Designing a nanobody against a TfoX N-terminal domain protein

The target is a TfoX N-terminal domain-containing protein from a Deltaproteobacteria bacterium. The site is a largely helical surface where small side chains lie among acidic ones.

Target sequence: MSEPSPEVIAAFETALPEDDRVEQKKMFGSPCAFVHRQMFFGTFEASIVARVGPERVLALAEQPGMQVFTLAPDKQWDDYVQMDPTTDPAMVAELATEALAWAAALPKKVKRPKKKLRRRRQKASPTG

Starting nanobody: QVQLQESGGGLVQPGGSLRLSCAASGSTSGINSMGWYRQAPGKQREPVAISNRRGSTYYAEPVKGRFTISRDNAQNKVYLQMNSLKPEDTAVYYCWLLKRYVVEGSWGQGTQVTVSS

Backbone model:
């Protein structure tokens, strides 16, 4: 439950893209950013996280100071990279920009309450 | 395509000051982050200072308290005021920027700063 340090917050704020669709919130005291209600960039304890997709995360994890985001010892979030706050600030900004584009391009999660058709049948296409 | 032009480099004595300027031209819409890197002979290029459009800033530890980044967003310029210069600040200084929807940043050609007694 520790809040991020001023240094982590500064790295996050400096790298955060300016975009009207971006909403910044604190999640348990940790600044995070959302697009279309999807988190794409944020802070977690002493690190910065960016949602760039699983293939990109695996490639990034080859670099020192970057890894697959681990929320708990047995919980990894495969589409998020976790970065040391000493990561090159240009790279942090580039990844935040990439993350915004990646998350904004996700299929919107359609909230469709299941309706009971009075005569049977109306189907929404499942999202894959 | 955005182009970056640095200016303001030169030779200065230890303890002196210089102000670097960088102007972005061409496709300048959507510039978010602008900043400065430097590369000394025989060393890797390293960050110096970065600012986003909201005024949040990053400073590398060796320059904190001595260097100040500032921006003119209307003219797409970024500046680096360098005070209390030391010989170890000698490097080529590169302007860098990142546009809002372009994942690769753009780099200038560099301007030489030499701090020598």

On the target, helices contribute A10, A11, E13 and T14, along with P89, A90, A93, E94, T97 and E98, while loops supply E18, D19 and D88. The nanobody meets them with framework residues and its binding loops, the CDRs. Numbering is sequential along each chain and follows no antibody scheme. All structures and binding changes here are computational predictions, not laboratory observations.

The first design carries N52R in CDR2 and ranks far lower than the starting nanobody. Binder N52 hydrogen-bonds to the backbone of target E13 and T14 and rests against T14, whereas the arginine variant cannot be placed reliably. A long, charged side chain probably fits poorly so close to the target backbone.

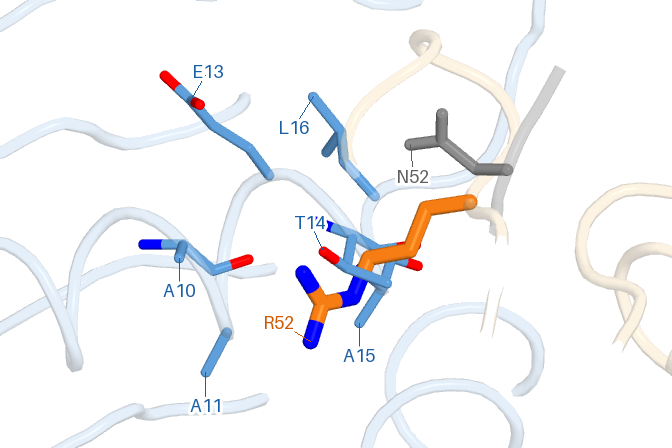
N52R laid onto the earlier pose near target E13 and T14, with the old side chain gray, the new one orange and target residues blue. The close-ups each come from a single predicted structure, whose polar contacts are dashed; a bond that most other predictions lack is treated as absent in the text.

Y58W, also in CDR2, brings a predicted gain. The tyrosine contacts only target P89, while the tryptophan reaches A10, A11 and T14 too. Its broader ring likely covers these small side chains better. The gain comes even though binder N52 loses its hydrogen bond to T14 and binder E61 now lies near the similarly charged target E7. This design becomes the current lead.

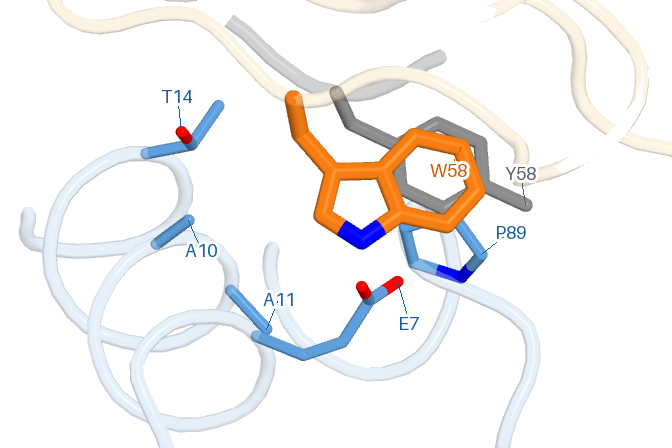
Y58W beside target A10, A11, T14 and P89.

Y101G in CDR3 leaves the ranking essentially unchanged. The tyrosine's hydrogen bond to target D19 disappears, and glycine only grazes target T97. That bond seems to add little, perhaps because water can replace it. The mutation is not kept.

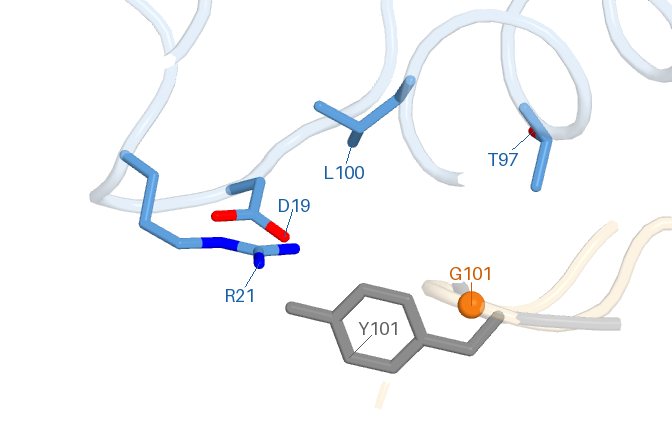
Y101G with target D19, R21 and T97.

N52Q is strongly disfavored by the calculation. In the current lead, the asparagine bonds to the backbone of target E13 and touches T14; with glutamine, no dependable arrangement emerges. The two share an amide group and differ by one methylene, which suggests that exact reach matters here.

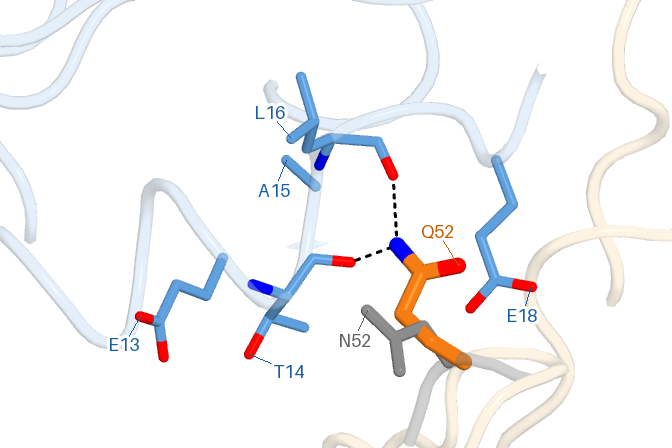
N52Q near target E13, T14 and L16.

For R100S in CDR3, the predicted effect is about neutral. Serine keeps the hydrogen bond to the backbone of target E18 but gives up the salt bridge to D19. As with Y101G, a contact to D19 appears dispensable. The current lead retains arginine.

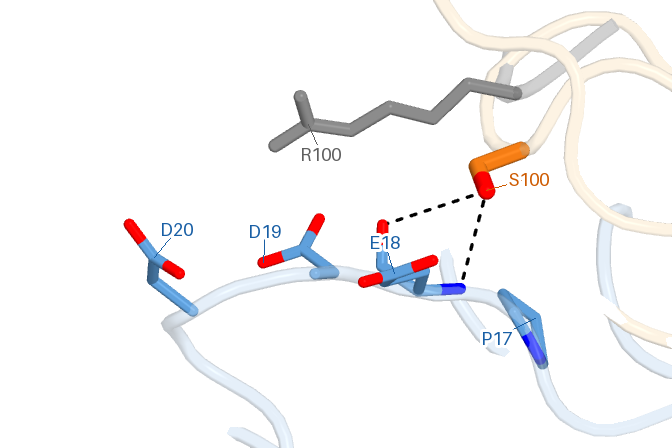
R100S beside target E18 and D19.

A large predicted loss follows R54T in CDR2. The arginine forms a salt bridge with target E18, and the threonine variant has no trustworthy placement. Short and uncharged, threonine probably cannot replace this link to the acidic loop, and R54 stays.

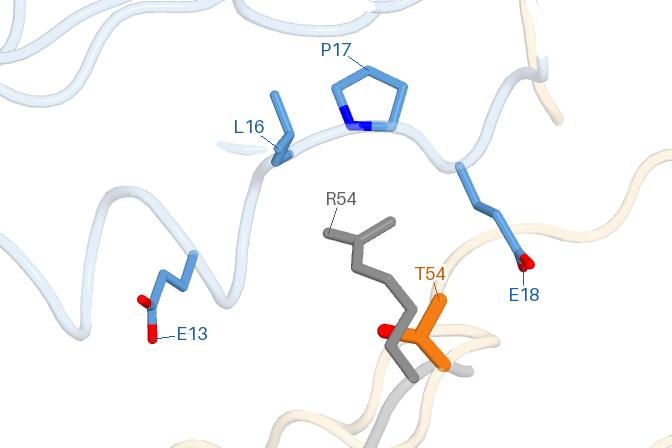
R54T with target E13, L16 and E18.

Pairing N32Y in CDR1 with R53Y in CDR2 is predicted to destabilize the complex greatly. Binder N32 lightly brushes target L16, P17 and E18, and binder R53 just reaches E18. The variant's position on the target is uncertain. Added rings might crowd this loop, but neither mutation can be singled out, and both are dropped.

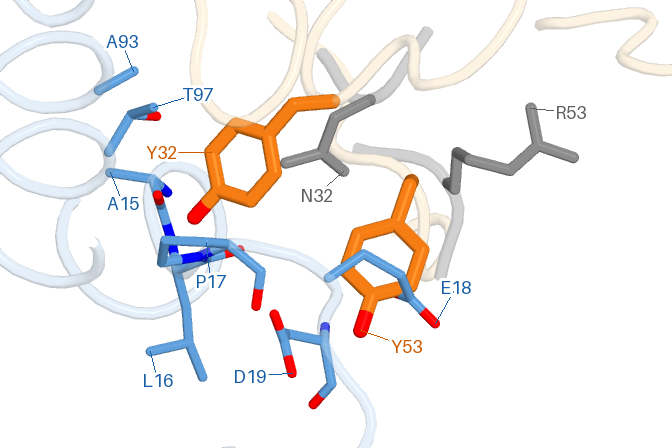
N32Y and R53Y laid onto the earlier pose near target L16, P17 and E18.

N32I on its own ranks far lower than the current lead, again without a reliable placement. The asparagine's faint contacts do not explain so large an effect. One possibility, consistent with the tyrosine design too, is that this spot needs a small polar side chain.

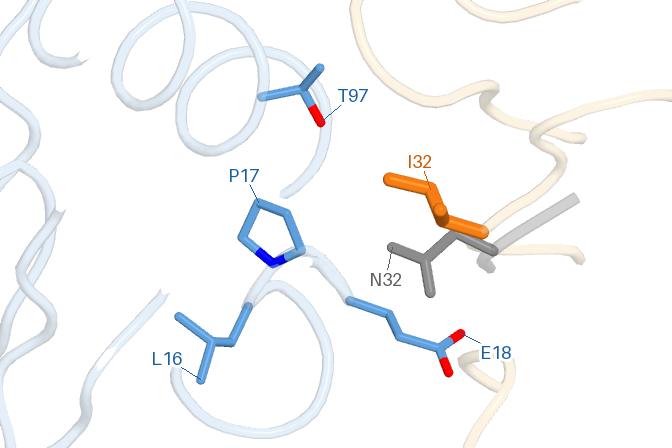
N32I beside target L16, P17 and E18.

Together, Y59F in CDR2 and K99E in CDR3 are favored by the calculation. Position 59 makes no lasting target contact with either ring, and position 99 loses only a glancing touch on target T97. The contacts do not account for the gain, and the credit cannot be divided. Both mutations join Y58W in the current lead.

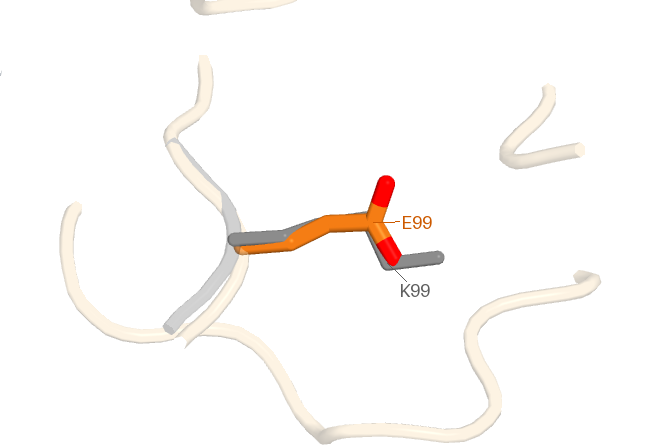
K99E, with no target residue close enough to be drawn.

E104H in CDR3 yields neither a clear predicted gain nor a loss. Both side chains merely skim target E94, so removing the negative charge appears to matter little here. The current lead is unchanged.

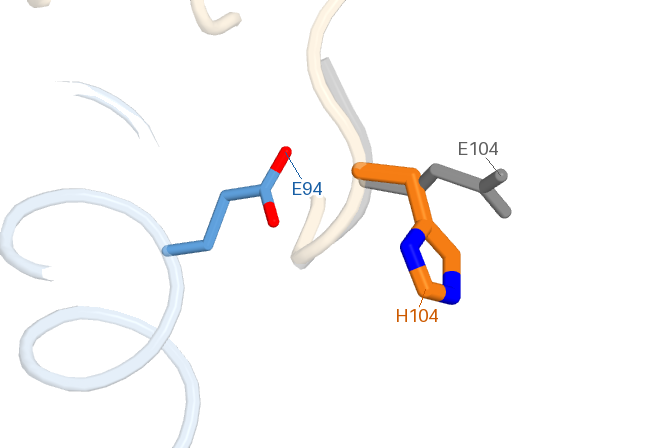
E104H near target E94.

The predicted effect of I50F in CDR2 with R100I in CDR3 is negative. Binder I50 lies against target T14 and P89, while phenylalanine contacts P89 and A90 instead. At position 100, isoleucine touches target E18 but loses the hydrogen bond to its backbone, which both arginine and serine make. Either loss could be responsible, and the pair is set aside.

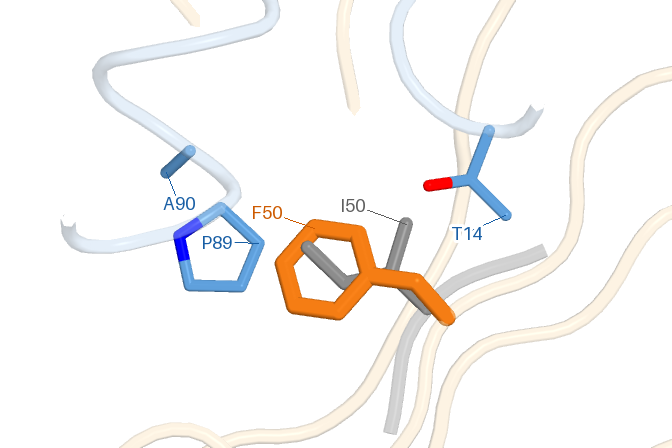
I50F with target T14, P89 and A90.

Combining L98D and V102P in CDR3 gives a large predicted loss. Leucine sits against target A93 and E94, whereas aspartate keeps only A93. Proline loses the valine's faint touch on target T97, and neighboring binder V103 comes away from T97 and E98. Charge repulsion near E94 or a loop distorted by proline could each contribute. Neither mutation is kept.

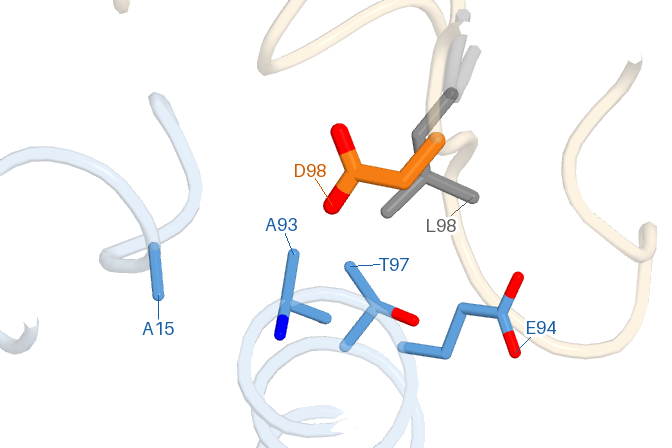
L98D beside target A93, E94 and T97.

S56G in CDR2 ranks lower than the current lead. Serine rests against target E13, while glycine makes only marginal contact with T14. Losing the side chain may cost both packing and loop rigidity, and serine stays.

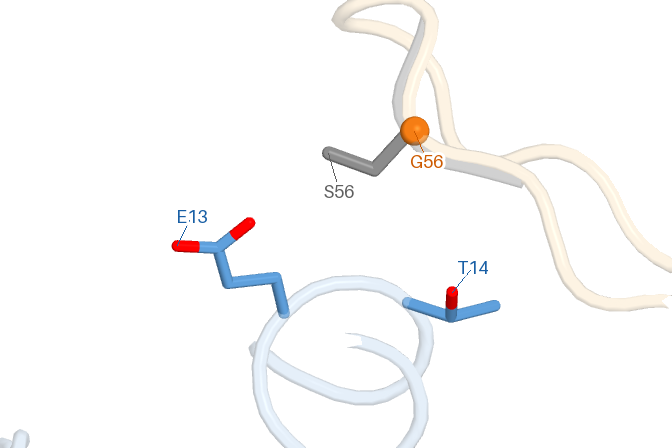
S56G near target E13 and T14.

L98I is predicted to stabilize the complex. Isoleucine contacts target A93 and E94 just as leucine does, so the differences lie elsewhere. Binder S33 gains a hydrogen bond to the backbone of target T14, and binder R53 and W58 settle against target E18 and A10 respectively, while binder N52 loses its packing against T14. Branching nearer the backbone may subtly reseat the nanobody while keeping this position hydrophobic. The mutation enters the current lead.

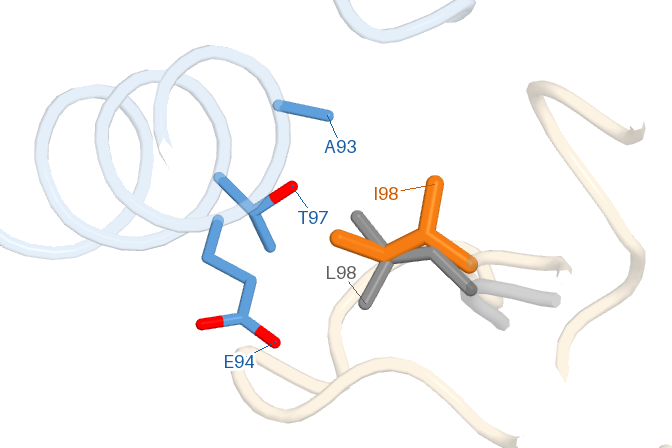
L98I with target A93, E94 and T97.

N52I in CDR2 with G105R in CDR3 is heavily disfavored by the calculation. Binder N52 hydrogen-bonds to the backbone of target E13, and the backbone of binder G105 bonds to target E94. The variant cannot be positioned with confidence. Losing the asparagine is a plausible cause given the other mutations there, but G105R is never tested alone.

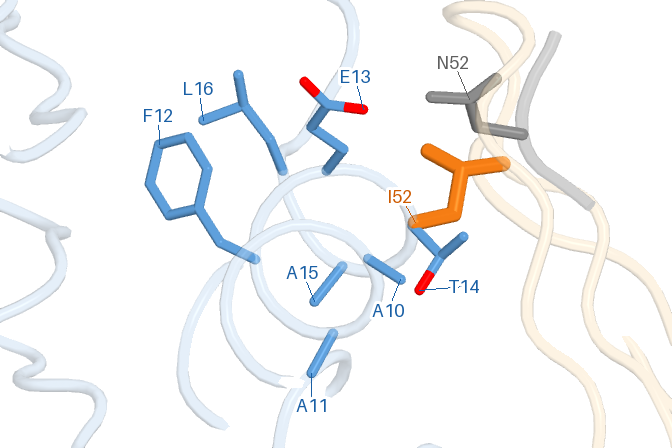
N52I laid onto the earlier pose near target E13 and T14.

The best design overall carries Y58W, Y59F, L98I and K99E. It ranks far higher than the starting nanobody, and its interface is predicted with confidence.

Final nanobody: QVQLQESGGGLVQPGGSLRLSCAASGSTSGINSMGWYRQAPGKQREPVAISNRRGSTWFAEPVKGRFTISRDNAQNKVYLQMNSLKPEDTAVYYCWLIERYVVEGSWGQGTQVTVSS

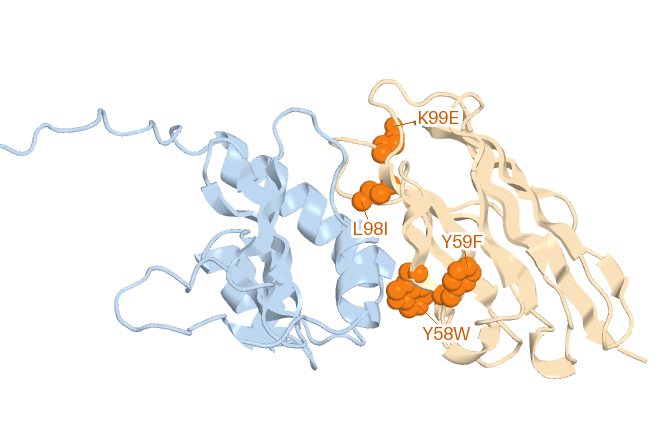
The whole final complex, with the target pale blue, the binder pale orange and the side chains that differ from the start as orange spheres.

The predictions favor a binder that covers the target's small helical side chains with well-fitted hydrophobic ones: tryptophan at 58 across target A10, A11, T14 and P89, and isoleucine at 98 against target A93 and E94. Beside these, they favor specific polar residues in CDR2, namely asparagine at 52 for the backbone of target E13, arginine at 54 for target E18, and serine over glycine at 56. Asparagine is also preferred at 32, where it bonds to the backbone of target E18 in the final model. Binder Y37, P47 and W96 contact the target stretch from D88 to A93 but are never mutated, so their importance is untested. F59 and E99 are favored as a pair, for reasons the contacts do not reveal.

The calculation tolerates the single mutations tried at binder positions 100, 101 and 104, and contacts to target D19 appear optional. It argues against lengthening N52, replacing R54 with a short neutral residue, or making position 32 hydrophobic. Phenylalanine at 50, aspartate at 98 and proline at 102 also call for caution, though each is disfavored only as part of a pair.